Mutations at an antibody interface with an OB-fold protein

The target is the nucleic acid binding OB-fold protein (tRNA/helicase-type) from Aminobacterium.

Target sequence: MIENTVKISGRLHFIEGVQEQISRMGKYVAFSVRQDTPWEDGSIRHDFLLMRAFDSDIKEWLRDKEEGTPVRIEGKIRSSAGSGEMYVQVEKIEKITIC

Starting antibody Fv, numbered sequentially along each chain: VH: EVQLQESGPSLVKPSQTLSLTCSVTGDSITDDRWSWIRKFPGNKLEYMGYISFDGDTDYHPSLKSRISITRDTSKNQHYLQLSSVTTEDTATYYCANGNGAYWGEGTLVTVSA VL: DIVLTQSPATLSVTPGDSVSLSCRASQSVQDQLHWYQQKSHESPRLLIKYAKRRDSGIPSRFSGSGSGTDFTLSINSVETEDFGMYFCQQSFQEIRTFGGGTKLEIK

Here is the predicted structure of the unmutated complex.
């Protein structure tokens, strides 16, 4: 049994809107989740975690969401066949409140 | 335009396995999630489960012991198998895509001795 | 399981009337509530997605409202083609659930 599950929260960050892109696995919408983490020196680390959505209900949900919307994502870590770049294959997404 | 069509036997005997095919045209089944839904006599709808674009599945808890959803990407088809059927499985069976924009015409399956 | 309760079970109206159909969820589904129409001998037809967004080709007399647990489908000036069954469906859980339906029938 292979385990591959991630739970990630942060804010939506759209790279090229909700334009579909094509891969060997299928058509997807690429976006990221931004996480801002304060460090002890008072600076803020910005992480942009790459996401891909393949399922039509998730792509449709994203179409009217605004930049910066706080979300929780569940999914799997995958790598791109061409570049080896890692991304989260989104399986579930919902709005949340981030304090 | 995306079109879905269910096919398979309309009559199944109790204890047998119900097997249905959903044929998809106008889109690749690797581009979406695909669901099976059934409508019982009395207009009650039950979501049975889905197969994701990459082949992962999830099923209604009450069906987990006897349901299987599979696919053949070369034929652009996905399949429903429901084992050990009873008369309570008599329903119209539909396939649909992930966001519910596209549904098959539905096929009535009667489970009768 | 998230239970969706639709009311009323049957709604009898004359064409031209405006109506509202209710769907209540047993727990919050945020905006992940959808409305389907099903006429006799037809497949379900998606009307409203994500509580408020009409699907492509759906007449503007159909509108949706609500969030969380209480949702409403409104039909402004019912037409004869609108009679049939209406179902709400949540997609907040991976395994979706449907409401019991509201039958819209001619008075």
């Amino acid at each position: 049994m292979i385990e591959n599950t991630v739970k990630i929260s942060g804010r939506l960050h759209f790279i090229e809107g909700v334009q579909e892109q094509i891969s060997r696995m299928g058509k997807y919408v690429a976006f990221s989740v931004r996480q801002d983490t304060p460090w002890e020196d008072g600076s803020i680390r910005h992480d942009f975690l790459l996401m891909r959505a393949f399922d039509s209900d998730i792509k449709e949900w994203l179409r009217d969401k605004e930049e910066g919307t706080p979300v929780r994502i569940e999914g799997k870590i995958r790598s791109s066949a061409g570049s080896g770049e890692m991304y989260v294959q989104v399986e579930k997404i919902e709005k949340i409140t981030i304090c | 335009e995306v079109q879905l069509q269910e096919s398979g036997p309309s009559l199944v005997k109790p204890s047998q396995t119900l097997s249905l095919t959903c044929s998809v045209t106008g889109d690749s089944i690797t581009d979406d999630r695909w669901s099976w839904i059934r409508k019982f006599p009395g207009n009650k709808l039950e979501y049975m489960g889905y197969i994701s674009f990459d082949g992962d599945t999830d099923y209604h808890p009450s069906l987990k012991s006897r349901i299987s959803i599979t696919r053949d990407t070369s034929k652009n088809q996905h399949y429903l198998q429901l084992s050990s059927v009873t008369t309570e499985d008599t329903a119209t069976y539909y396939c649909a895509n992930g966001n519910g924009a596209y549904w098959g015409e539905g096929t009535l399956v009667t489970v009768s001795a | 399981d998230i239970v969706l309760t639709q009311s009323p079970a049957t709604l009898s109206v004359t064409p031209g009337d405006s109506v509202s159909l209710s769907c209540r969820a047993s727990q919050s589904v945020q905006d992940q509530l959808h409305w389907y129409q099903q006429k006799s001998h037809e497949s379900p037809r998606l009307l409203i997605k994500y509580a408020k967004r009409r699907d492509s080709g759906i007449p503007s007399r159909f509108s949706g409202s609500g969030s969380g647990t209480d949702f409403t489908l409104s039909i402004n000036s019912v037409e004869t083609e609108d009679f049939g069954m209406y179902f709400c469906q949540q997609s907040f859980q991976e395994i979706r659930t449907f409401g019991g339906g509201t039958k819209l029938e001619i008075k």

All structures and binding changes described here are computed predictions, not laboratory measurements.

Taken alone, the heavy-chain Phe53→His variant may well bind more tightly than the starting design, according to the prediction. Phenylalanine lies against target Met25, Phe54 and Gln89, and histidine keeps the latter two. A smaller, more polar ring perhaps suits the neighboring glutamine better. The mutation is kept.

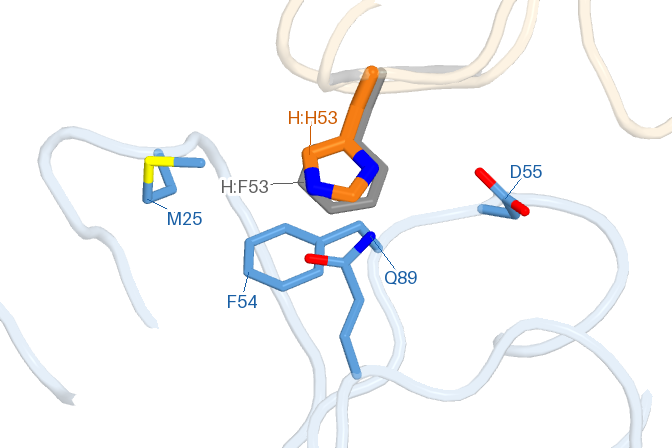
Heavy-chain Phe53→His near target Met25, Phe54 and Gln89, with the old side chain gray, the new one orange and target residues blue. The close-ups each come from a single predicted structure, whose polar contacts are dashed; the discussion ignores those that don't recur across predictions.

With light-chain Gln32→Met included, the binder is expected to outbind the best design so far. Both side chains rest on target Trp61, but a nonpolar thioether is plausibly a better partner for the indole ring than an amide. Methionine is carried forward.

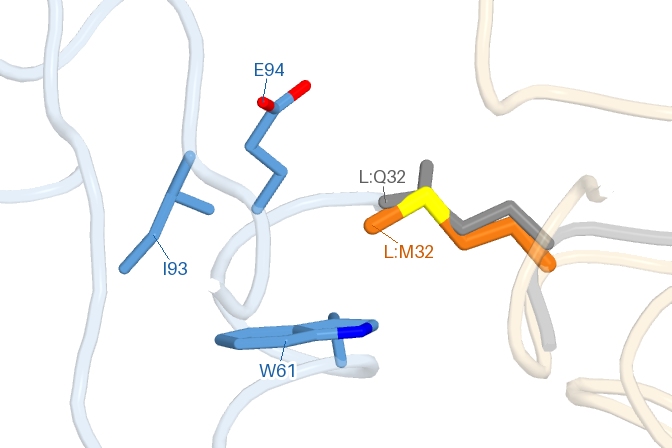
Light-chain Gln32→Met beside target Trp61, Ile93 and Glu94.

Under light-chain Asp31→Glu, the modelled interface becomes neither stronger nor weaker. Either carboxylate hydrogen-bonds to target Trp61 and pairs with target Lys65. Glutamate avoids a close approach to target Asp64, without evident benefit, and aspartate stays.

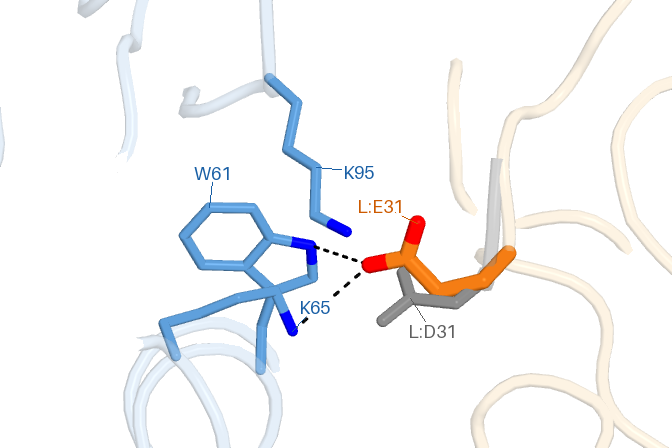
Light-chain Asp31→Glu with target Trp61, Lys65 and Lys95.

For light-chain Tyr50→Asp, the computed verdict is a gain. Tyrosine lies against target Glu60 and Trp61 and hydrogen-bonds to the backbone of target Asp57. Aspartate retains only the Trp61 contact, while light-chain Gln30 newly meets target Glu94. These contacts do not readily explain the improvement. The mutation is kept.

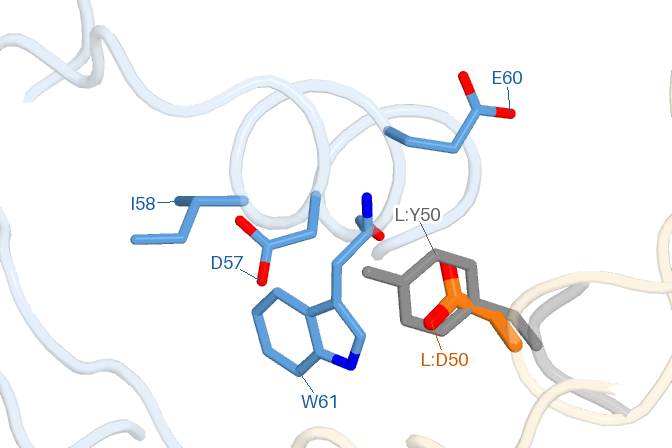
Light-chain Tyr50→Asp near target Asp57, Glu60 and Trp61.

Relative to the best design so far, light-chain Phe92→Tyr is predicted to bind about the same. The ring still leans on target Glu94 and adds a hydrogen bond to it, which may only repay the cost of taking both groups out of water. Phenylalanine stays.

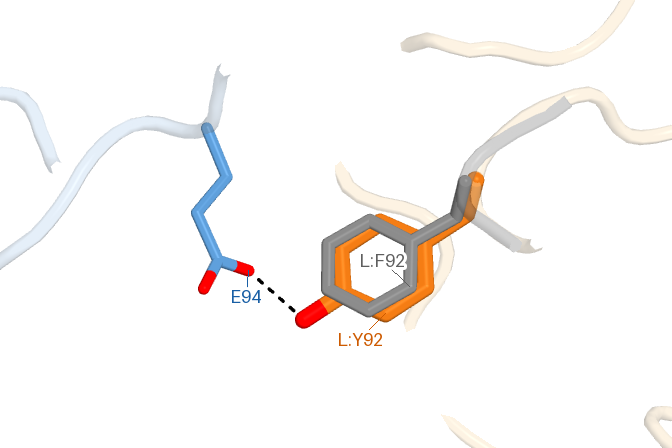
Light-chain Phe92→Tyr beside target Glu94.

On its own, light-chain Arg53→Glu is predicted to bind far less tightly than the best design so far. Arginine forms salt bridges with Glu60 and Asp64 on the target helix and hydrogen-bonds to the Glu60 backbone. Glutamate loses all of this and sits near Asp64, probably turning attraction into repulsion. Arginine is retained.

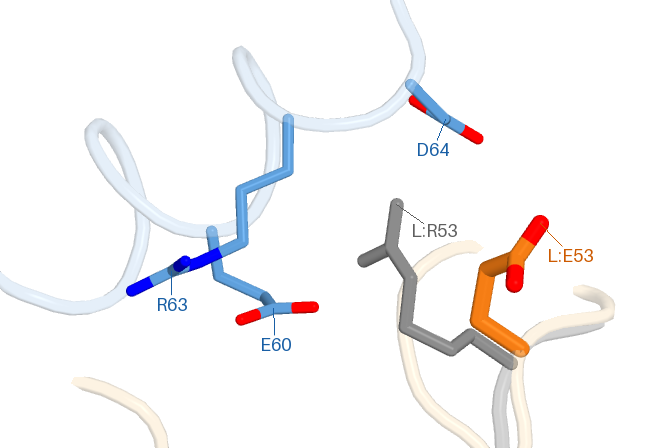
Light-chain Arg53→Glu with target Glu60, Arg63 and Asp64.

As long as light-chain Arg96→Tyr is included, the binder is expected to fall far short of the best design so far. The salt bridge to target Asp57 disappears, and tyrosine finds no lasting partner. Light-chain Lys49 also loses its bridge to target Glu60, among other shifts. Lost charge pairing is the likely cause, and the mutation is dropped.

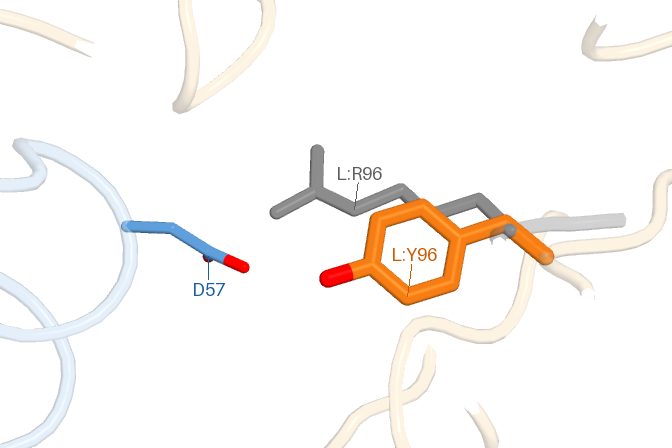
Light-chain Arg96→Tyr beside target Asp57.

Under heavy-chain Asp32→Asn, the predicted interface becomes much weaker. The amide preserves hydrogen bonds to the side chain and backbone of target Ser56 and removes a like charge near target Asp55. However, it no longer fits closely against Ser56, and heavy-chain Asp27 loses its salt bridge to target Lys27. This only partly explains so large a loss. Aspartate stays.

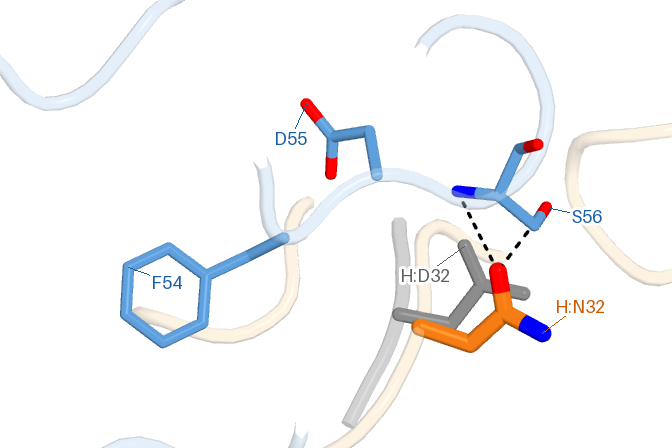
Heavy-chain Asp32→Asn near target Phe54, Asp55 and Ser56.

The computed verdict on light-chain Arg53→Asp is a loss. Like glutamate, aspartate gives up the bonds to target Glu60 and Asp64 and puts a negative charge near the latter. The bridge from heavy-chain Asp27 to target Lys27 also goes. Both acidic replacements suggest that this position needs a cation, and arginine remains.

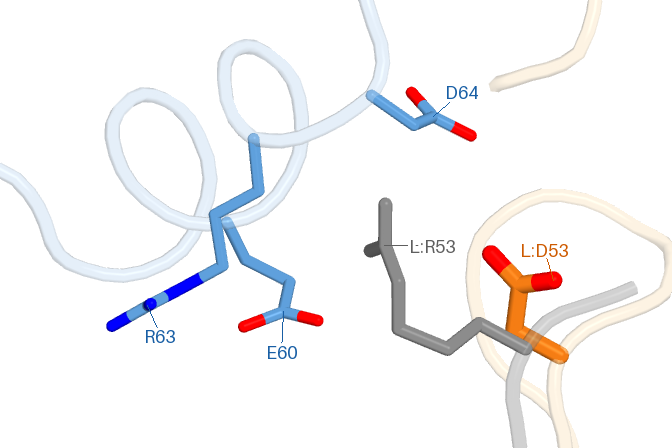
Light-chain Arg53→Asp with target Glu60, Arg63 and Asp64.

Relative to the best design so far, the variant combining light-chain Ser91→His and Glu94→Gln is predicted to bind better. Serine only grazes target Asp57, whereas histidine settles against it. Glutamate hardly reaches target Glu91 and Lys92, whereas glutamine hydrogen-bonds to the Glu91 backbone. Light-chain His34 gains a hydrogen bond to target Asp57, and light-chain Arg96 adds a bridge to target Asp55. Better filling and less negative charge could both help, but neither mutation is tested alone. Both are carried forward.

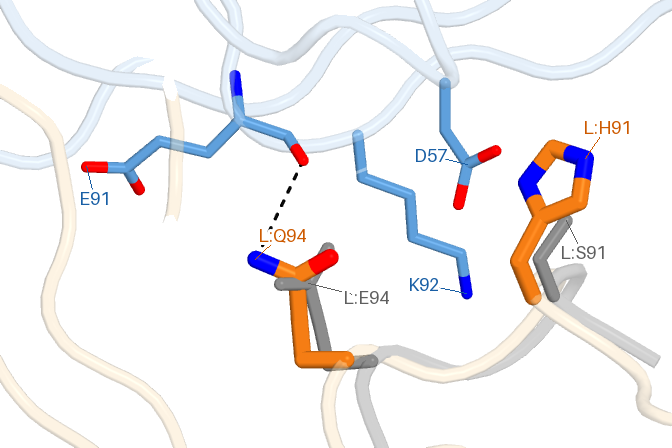
Light-chain Ser91→His and Glu94→Gln near target Asp57, Glu91 and Lys92.

Taken alone, light-chain Gln30→Asp is expected to bind less tightly than the best design so far. The hydrogen bond to the backbone of target Lys95 survives, but the shorter side chain no longer lies along target Glu94 and Lys95, and heavy-chain Asp27 loses its salt bridge. Reach and neutrality may both matter here. Glutamine stays.

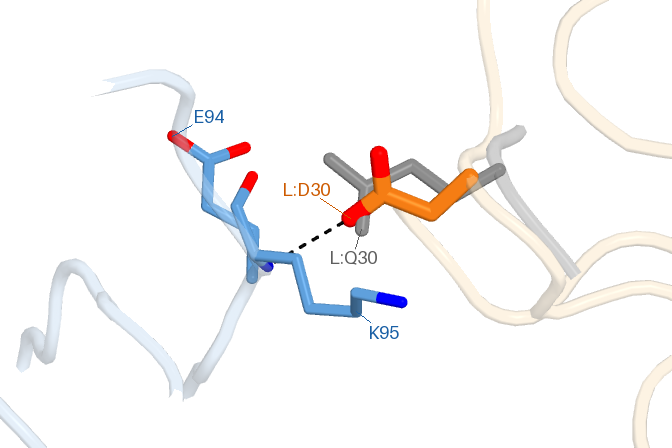
Light-chain Gln30→Asp beside target Glu94 and Lys95.

With light-chain Asp31→Trp and Arg96→Lys included, the binder is predicted to underperform the best design so far by a wide margin. The original aspartate engages target Trp61 and Lys65, and the arginine bridges target Asp55 and Asp57. The variant cannot be placed reliably on the target, so its contacts are unknown, and neither mutation can be singled out. Both are discarded.

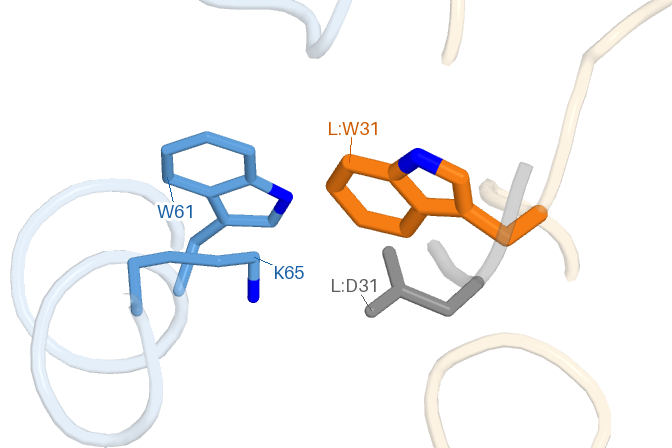
Light-chain Asp31→Trp with target Trp61 and Lys65.

Under light-chain Asp50→Asn, the modelled interface is about as strong as before. Asparagine only brushes target Glu60 and Trp61. Light-chain Lys49 gains close contact with target Glu60, while light-chain Arg53 loses its hydrogen bond to that residue's backbone. The tie suggests that the earlier gain over tyrosine owes more to size than to charge. Aspartate stays.

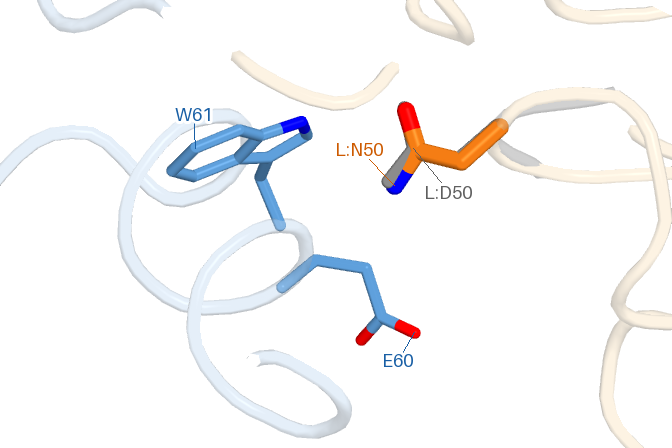
Light-chain Asp50→Asn near target Glu60 and Trp61.

For heavy-chain Asn97→Gln together with light-chain Asp31→Met, the computed verdict is a large loss. Either heavy-chain amide scarcely meets target Ser56. Methionine forfeits the bonds to target Trp61 and Lys65, and light-chain Asp50 slips off Trp61. The contacts point toward the light-chain mutation, although the pairing prevents a firm assignment. Neither is kept.

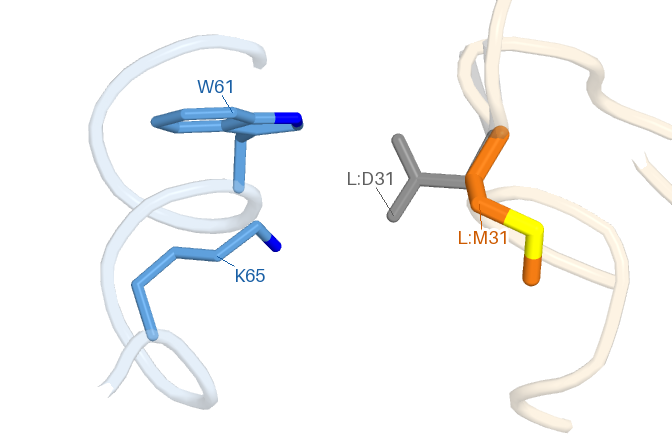
Light-chain Asp31→Met beside target Trp61 and Lys65.

Compared with the best design so far, heavy-chain Asp54→Ser is predicted to bind about the same. Serine gives up salt bridges to target Lys76 and Arg78 and a hydrogen bond to target Gln89. Heavy-chain Asp56 picks up the bridge to Arg78, which may compensate. The mutation is not adopted.

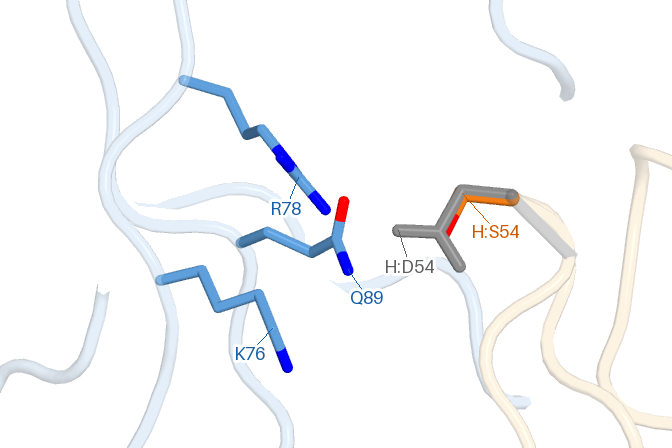
Heavy-chain Asp54→Ser with target Lys76, Arg78 and Gln89.

By itself, heavy-chain Asp32→Glu is expected to bind less tightly than the best design so far. Glutamate holds the side chain of target Ser56 but loses its backbone. Hydrogen bonds to the target backbone from heavy-chain Asp31 and light-chain Gln94 also vanish. Read with the asparagine variant, this suggests that both length and charge matter, and aspartate stays.

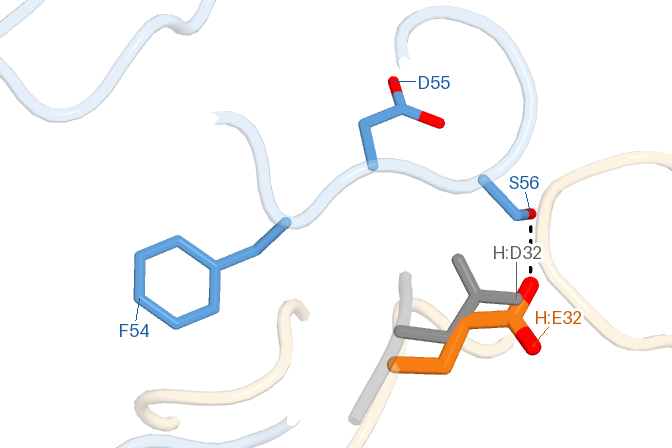
Heavy-chain Asp32→Glu near target Phe54, Asp55 and Ser56.

The best design overall carries heavy-chain Phe53→His and light-chain Gln32→Met, Tyr50→Asp, Ser91→His and Glu94→Gln. It is predicted to bind far better than the starting design, with a confidently modelled interface.

Final sequence: VH: EVQLQESGPSLVKPSQTLSLTCSVTGDSITDDRWSWIRKFPGNKLEYMGYISHDGDTDYHPSLKSRISITRDTSKNQHYLQLSSVTTEDTATYYCANGNGAYWGEGTLVTVSA VL: DIVLTQSPATLSVTPGDSVSLSCRASQSVQDMLHWYQQKSHESPRLLIKDAKRRDSGIPSRFSGSGSGTDFTLSINSVETEDFGMYFCQQHFQQIRTFGGGTKLEIK

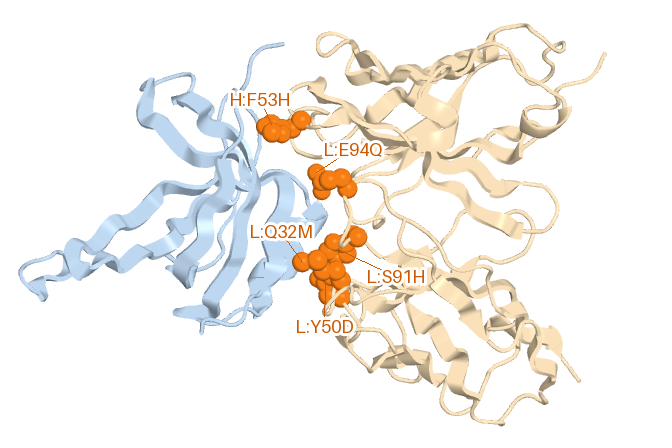
The final complex, with the target pale blue, the binder pale orange and side chains that differ from the start as orange spheres.

The predictions favor a binder that meets the target's acidic helix and adjoining loop with positive charge: light-chain Arg53 at target Glu60 and Asp64, light-chain Arg96 at target Asp55 and Asp57, and heavy-chain Arg33, never varied, at target Asp55. Around target Trp61, they favor methionine at light-chain 32, a small polar residue at light-chain 50, and either acid at light-chain 31, which also reaches target Lys65. Target Ser56 is best served by aspartate at heavy-chain 32, target Phe54 and Gln89 by histidine at heavy-chain 53, and target Glu94 and Lys95 by glutamine at light-chain 30. Light-chain His91 and Gln94 are favored as a pair.

Light-chain 92 tolerates tyrosine and heavy-chain 54 tolerates serine, so gaining or losing a polar bond need not change predicted binding. The predictions argue against acids at light-chain 53, aspartate at light-chain 30, tyrosine at light-chain 96, and even conservative replacements of heavy-chain Asp32. Nonpolar residues at light-chain 31 also look unfavorable, though that evidence comes only from paired mutations.